The target is a Faunimonas pinastri protein annotated as phage tail assembly chaperone protein, E, or 41 or 14: MPENDTAVTAEAVGDGKLRVKLKRPVEGPNGEIAELVFREPTGADIQRHGNPVNLDLINGDPKISYEAKAMTAMLSALANVPPFVIGRITASDWNTCALAISGFFLPDMRS

The starting design is a 75-residue minibinder: SEEEEESPVERVRAYPSIKSGKALVIFVTEDGYPEHEVVTEKAAKRIIKEARKRVLTLKEMRELIKEIVEEDKQQ

The two are predicted to dock like this:
């Protein structure tokens, strides 16, 4: 009985992934990149790169901020693109990507 | 754009501050467009309640937030 082992490995993508269209496409190693597709991070990604998102719920109004070095590494890892690609997107697109994936790093209190 | 505004909103979450009476509301559309707002904790609870009733488009979510924030001003 073929139990789906090939189909499972081929179909393991999609759930939890997040696509962000770049306002300004950049040149990647295999041509132009106009969007980045982020897989859901695991604890191993945080262990490897650090936690890229800081949420301050204590000191005044709630504030979200980023550890830029950790976030850049995380964006590169989750989108499976070399770091130079993340270094070439605009600051605006970088912040859009950072905010878009921020929910992955925050507690899921009431989804 | 009109297409972006019709995109369904998902991953709606709120994170209340301990002291300020404010909360961060954050969400993203199906095509990856993110937004966040700092609103009162009461407003955030209302936003979450409405988002649980049905899937809102980005346009509807923006209108809901505007309406709730305006109601807060009229106290």
């Amino acid at each position: 009985m073929p139990e789906n082992d090939t189909a499972v490995t081929a179909e393991a993508v999609g759930d939890g992934k997040l696509r962000v269209k770049l306002k300004r496409p950049v040149e990647g190693p295999n041509g132009e990149i106009a969007e980045l597709v982020f897989r859901e991070p695991t604890g191993a990604d945080i262990q490897r790169h650090g936690n890229p998102v800081n949420l301050d719920l204590i000191n005044g109004d709630p504030k979200i901020s980023y550890e830029a070095k950790a976030m850049t590494a995380m964006l590169s890892a989750l989108a499976n693109v070399p770091p130079f690609v993340i270094g070439r997107i605009t600051a605006s697109d970088w912040n859009t990507c950072a905010l878009a994936i921020s929910g992955f790093f925050l507690p899921d209190m009431r989804s | 754009s009109e297409e972006e505004e019709e995109s369904p909103v998902e991953r709606v979450r709120a994170y209340p501050s301990i002291k300020s009476g404010k909360a961060l509301v954050i969400f993203v559309t199906e095509d990856g467009y993110p937004e966040h707002e700092v609103v009162t904790e009461k407003a955030a609870k209302r936003i979450i309640k409405e988002a649980r009733k049905r899937v809102l488009t980005l346009k509807e979510m923006r209108e809901l937030i505007k309406e709730i924030v305006e109601e807060d001003k009229q106290q």

The site combines a helical stretch of the target around T96, L99 and A100, a hydrophobic patch of L55, L57, L106, P107 and M109, and a loop around P62. The binder meets it mainly with three strands. All structures and binding outcomes here are computed predictions, and none comes from an experiment.

Each round mutates the binder and compares it with the parent, the best design so far. Only an improvement replaces the parent.

## Round 1: Position 33

The mutation is Y to D at position 33, in strand 3, where the tyrosine has no stable target contact. The variant's predicted interaction loses strength against the parent. No reliable bound arrangement emerges, so contacts cannot explain the loss.

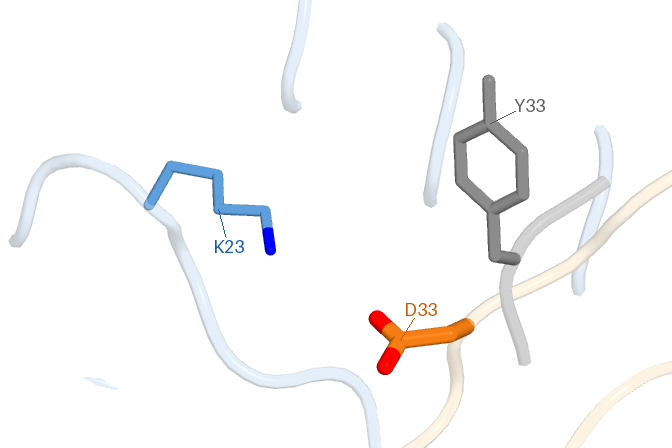
Y to D at position 33 is shown with target K23, with the old side chain gray, the new one orange and the target blue. The close-ups each come from a single predicted structure, whose polar contacts are dashed; the text counts only contacts that most of the models share.

## Round 2: Positions 10, 16, 36 and 51

We change E to R at position 10, P to F at 16, H to E at 36 and A to T at 51. Only P16, grazing target L57, and H36, resting on target L99, make contact. The set may render the binder more potent than the parent, and it is carried forward.

The mutated positions keep their contacts. Elsewhere, binder K22 gains a salt bridge to target D61, and binder L24 and V38 meet target I64 and D61, while binder I26 and V28 leave target L99 and L18. A better fit around the target loop may explain the gain, but no single mutation can be credited.

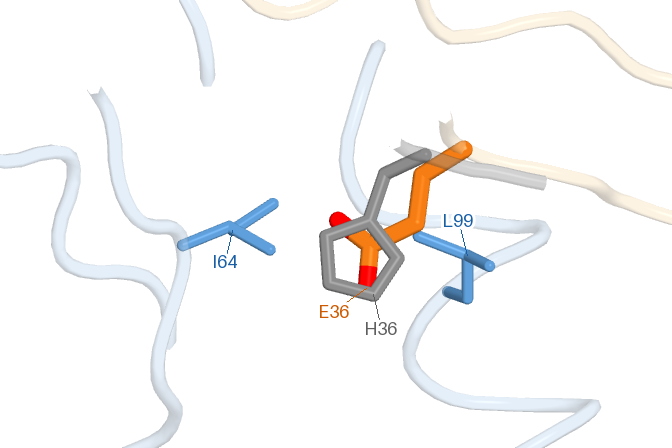
H to E at position 36 is shown with target I64 and L99.

## Round 3: Positions 10, 12, 14 and 36

Here we evaluate R to K at position 10, V to L at 12, A to F at 14 and E to N at 36. Only E36 has a steady partner, target L99. The result is a far looser predicted binder than the parent. Its placement is uncertain, and the cause is unresolved.

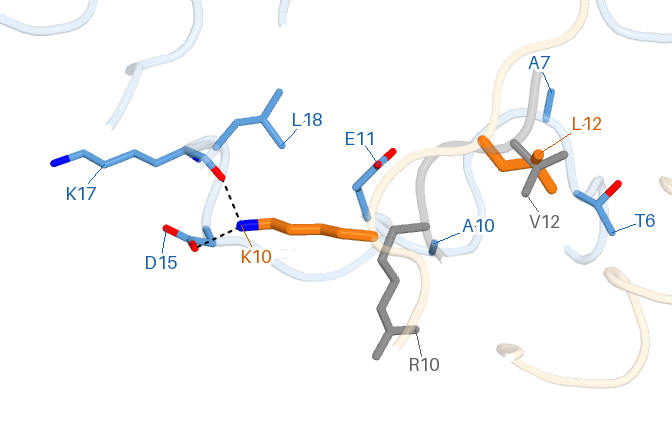
R to K at position 10 and V to L at 12 appear with target residues including A7, K17 and L18.

## Round 4: Position 11

Binder R11, in strand 1, lies against target F104. If we introduce R to S at position 11, we see tighter predicted binding, and this becomes the parent. Serine has no steady partner, but binder I26 regains target L99. Removing a long side chain may let the strands settle closer.

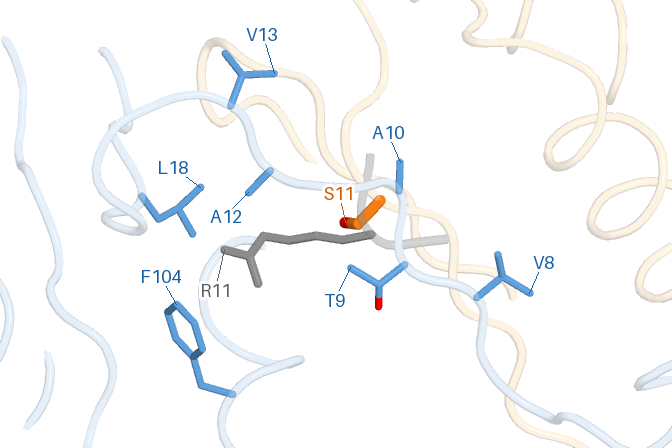
R to S at position 11 appears with target residues including V8, T9 and F104.

## Round 5: Positions 10, 16, 35 and 48

We change R to K at position 10, F to W at 16, E to R at 35 and I to F at 48. Binder R10 brushes target E11, A12, K17 and L18, F16 rests on target S111, E35 grazes target L99, and I48 has no partner. On this prediction, binding would be much weaker. No dependable complex forms in the model to show which mutation is responsible.

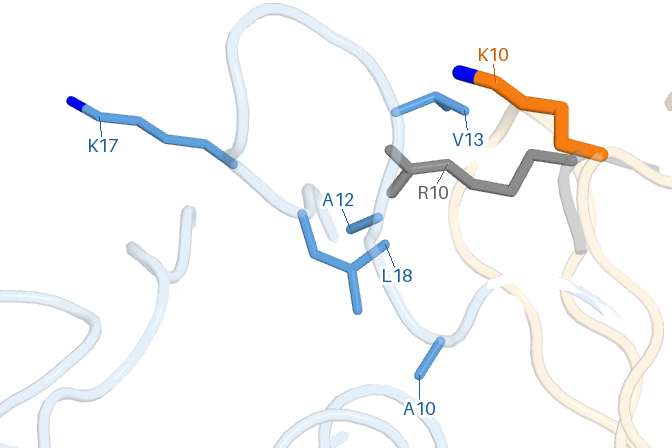
R to K at position 10 appears with target residues including A12, K17 and L18.

## Round 6: Positions 51 and 56

T to A at position 51 and L to Y at 56 alter helix and loop residues without steady contacts. The modelled interaction keeps about the parent's strength. Binder A51 skims target A7 and T9, and binder R10 and V12 gain backbone hydrogen bonds to target T9 and A7. Extra contacts need not improve a prediction.

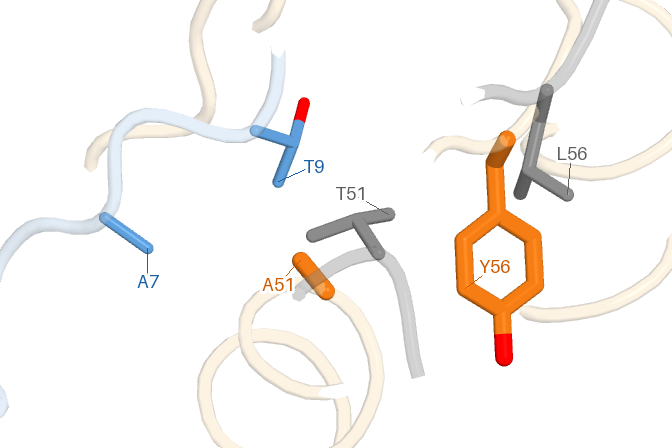
T to A at position 51 and L to Y at 56 appear with target A7 and T9.

## Round 7: Position 20

S to F at position 20 replaces a loop serine that hydrogen-bonds to the backbone of target G60. It may leave the binder about as potent as the parent. The ring lies against target G60 and binder I18 against target L57, perhaps offsetting the hydrogen bonds lost here and at binder S17.

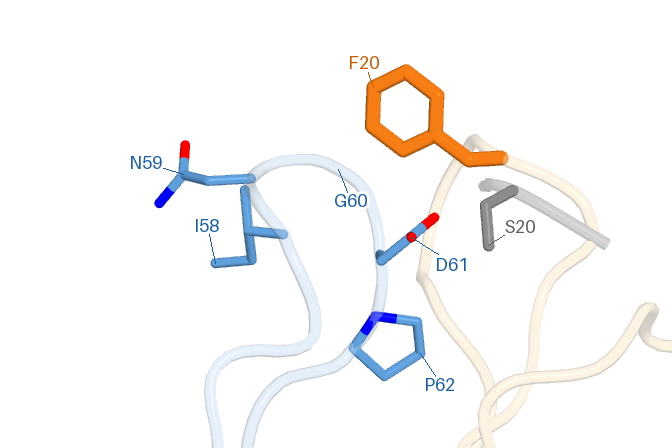
S to F at position 20 is shown with target I58 through P62.

## Round 8: Positions 33 and 34

Under evaluation are Y to D at position 33 and P to A at 34. Binder Y33 has no steady contact, while P34 sits on target T96, L99 and A100. The result is a tighter predicted binder and becomes the parent.

Binder A34 keeps target L99 and A100, and binder D33 and E4 form salt bridges with target K23. Binder V28 reaches target A100, and binder D31 pairs its backbone with target K21. The same aspartate hurt in round 1, so its effect probably depends on context: replacing the rigid proline may help, but the parent also differs.

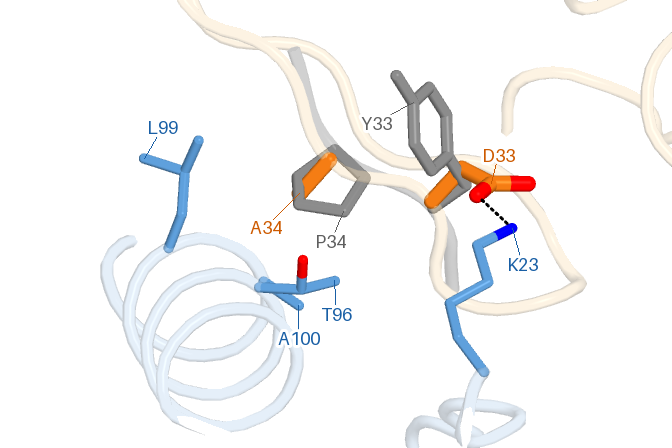
P to A at position 34 and Y to D at 33 appear with target K23, T96, L99 and A100.

## Round 9: Positions 13, 18, 30 and 51

Binder R13 lightly touches target L99, S102 and G103, I18 grazes target L57, E30 grazes target R19, and T51 rests on target T9. If we introduce R to L at position 13, I to V at 18, E to F at 30 and T to F at 51, we see far looser predicted binding.

Binder V18 gains a backbone hydrogen bond to target L57, but the other new residues make only glancing contact, and binder E4 loses target K23. The added hydrophobic groups seem to find no snug fit.

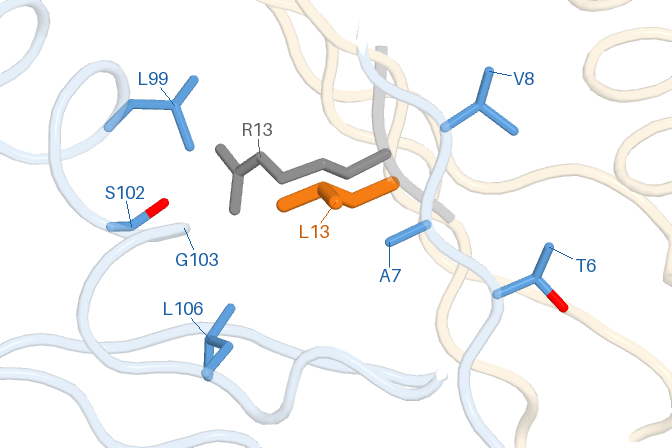
R to L at position 13 appears with target residues including A7, V8 and G103.

## Round 10: Position 33

D to S at position 33 removes an acid paired with target K23. On this prediction, binding would be little different. Serine just reaches target T96, and binder D31 loses its salt bridges to target R19 and K21, suggesting that these charge pairs are dispensable.

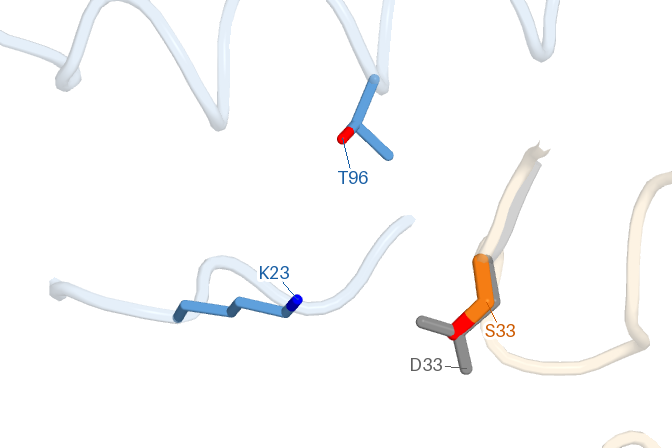
D to S at position 33 is shown with target K23 and T96.

## Round 11: Position 48

I to T at position 48 changes a helix 2 residue with no stable target contact. The predicted interaction holds roughly the parent's strength. Threonine finds no partner either, which probably explains the indifference.

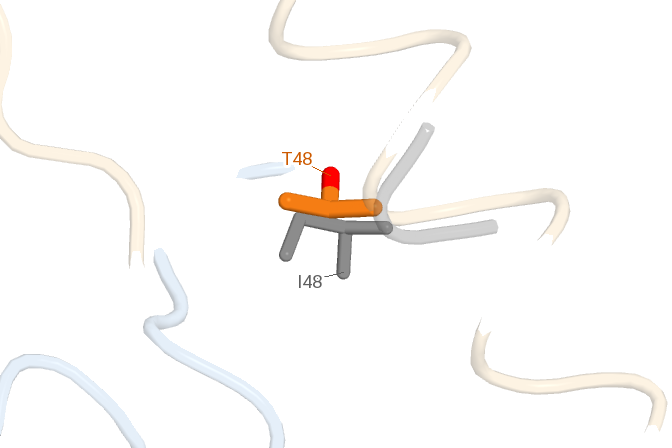
I to T at position 48 is shown, with no target residue near enough to draw.

## Round 12: Positions 16 and 35

F to W at position 16 and E to I at 35 replace residues that brush target L57 and L99, respectively. The pair may render the binder less potent than the parent. Both light contacts persist, leaving the decline unexplained.

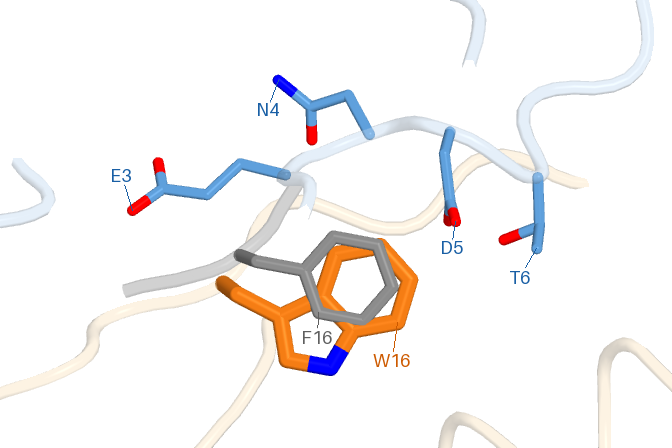
F to W at position 16 is shown with target E3 through T6.

## Round 13: Position 34

Next we evaluate A to I at position 34, where alanine nestles against target L99 and A100. The result is a far looser predicted binder than the parent. It cannot be placed reliably, plausibly because a branched side chain crowds the target helix.

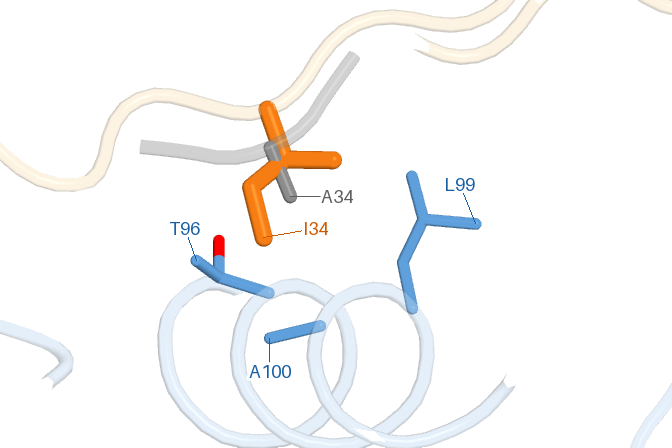
A to I at position 34 is shown with target T96, L99 and A100.

## Round 14: Positions 10, 13, 30 and 31

Binder R10 holds target K17 and L18, R13 skims the target helix, and E30 grazes target R19. Binder D31 forms salt bridges with target R19 and K21 and bonds to the latter's backbone. If we introduce R to K at position 10, R to M at 13, E to Q at 30 and D to G at 31, we see much looser predicted binding.

Binder K10 and Q30 preserve their contacts and M13 meets target G103, but G31 hardly reaches its former partners. The binder shifts and loses its bridges to target K23. A flexible glycine may loosen this loop, though its effect is not isolated.

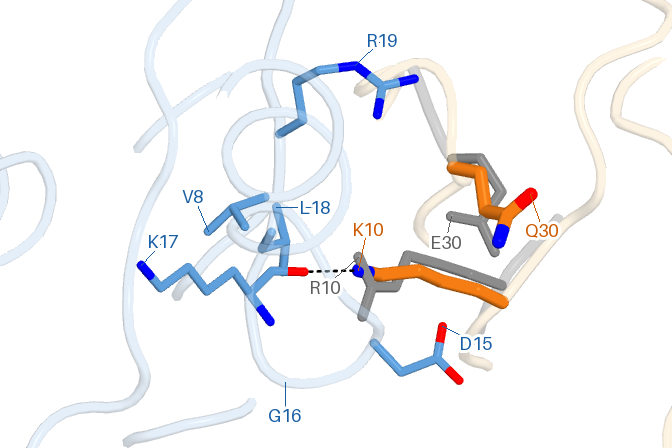
R to K at position 10 and E to Q at 30 appear with target residues including K17, L18 and R19.

## Round 15: Positions 11, 34, 35 and 48

We change S to F at position 11, A to F at 34, E to I at 35 and I to S at 48. Binder A34 sits on target L99 and A100, S11 brushes target V8 and T9, E35 grazes target L99, and I48 has no partner. On this prediction, binding would be far weaker. No trustworthy placement emerges, and round 13 makes bulk at position 34 a likely cause.

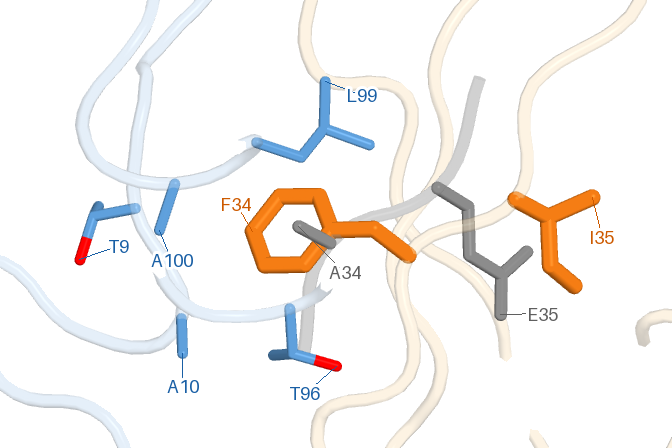
A to F at position 34 and E to I at 35 appear with target residues including T96, L99 and A100.

## Round 16: Positions 11, 16, 24 and 33

The mutations are S to G at position 11, F to P at 16, L to I at 24 and D to N at 33. Binder S11 and F16 make only light contact, L24 lies on target P62 and I64, and D33 pairs with target K23. The modelled interaction loses strength against the parent.

Binder I24 keeps its partners, but the binder shifts and its positions 31 and 33 lose their salt bridges. Round 10 tolerates that loss, so the likelier culprits are glycine and proline, which both tend to destabilize strands.

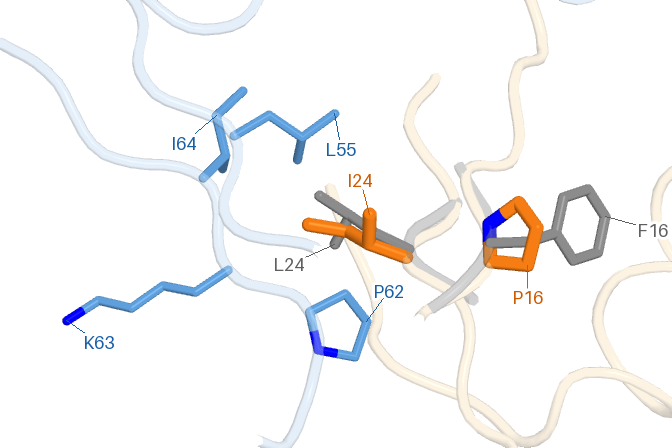
L to I at position 24 and F to P at 16 appear with target L55, P62, K63 and I64.

## Round 17: Positions 13 and 19

R to S at position 13 and K to Y at 19 replace residues that skim the target helix and target I58. They may render the binder far less potent than the parent. Binder S13 meets target A10 and Y19 rests on target I58, but the binder moves and its D31 loses the bridge to target K21. The local gains may come at the expense of overall fit.

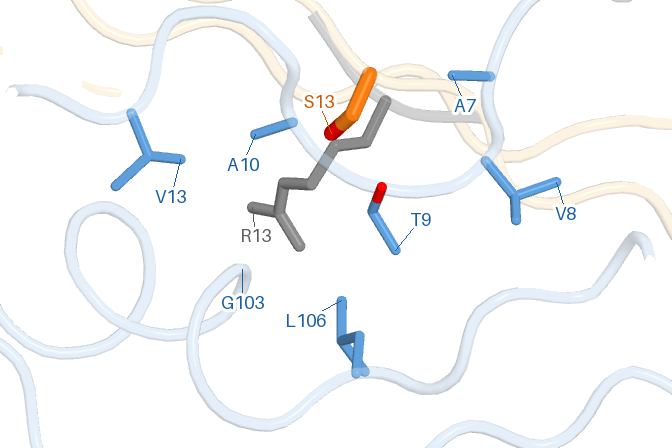
R to S at position 13 appears with target residues including A10, G103 and L106.

## Round 18: Positions 15 and 35

Here we evaluate Y to I at position 15 and E to V at 35. Binder Y15 spans target L55, L57, L106 and M109, while E35 grazes target L99. The result is a far looser predicted binder than the parent.

Binder V35 keeps its light contact, but I15 reaches only target L106 and P107. The binder shifts, and its G32 loses a backbone bond to target R19. Isoleucine probably cannot cover the patch as an aromatic ring does.

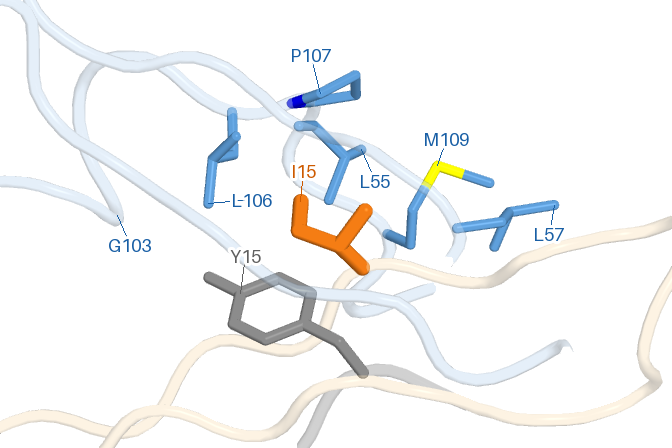
Y to I at position 15 appears with target residues including L55, L57, L106 and M109.

## The resulting design

The best design carries the mutations of rounds 2, 4 and 8 and is predicted to bind far better than the start, with a confidently modelled interface: SEEEEESPVRSVRAYFSIKSGKALVIFVTEDGDAEEEVVTEKAAKRIIKETRKRVLTLKEMRELIKEIVEEDKQQ

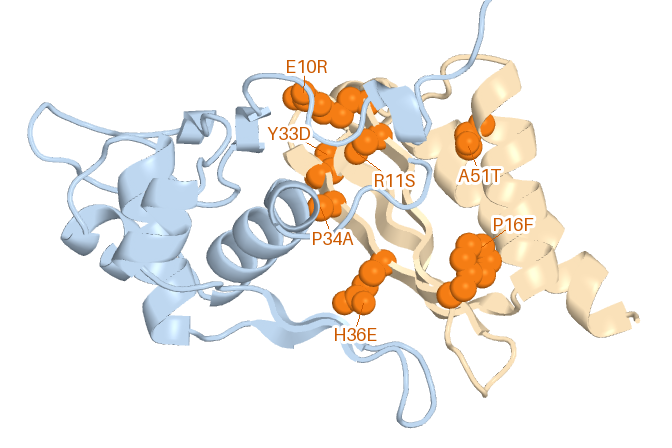
The whole complex shows the target in pale blue, the binder in pale orange and the side chains that differ from the start as orange spheres.

The predictions favor a broad aromatic side chain, binder Y15, over target L55, L57, L106 and M109. They also favor a small residue at binder position 34 against target L99 and A100, supported by aliphatic I26 and V28. Binder S17, K22, L24 and V38 enclose target P62.

Along target K17 to K21, the favored design makes hydrogen bonds to the backbone through binder R10, D31 and G32. Acids complement this basic stretch and nearby target K23, although serine serves about as well as aspartate at binder position 33.

The predictions argue most directly against bulk at binder position 34. Replacing binder R13, Y15 or D31, or putting glycine and proline into strand 1, also looks unfavorable, though that evidence comes only from combined mutations.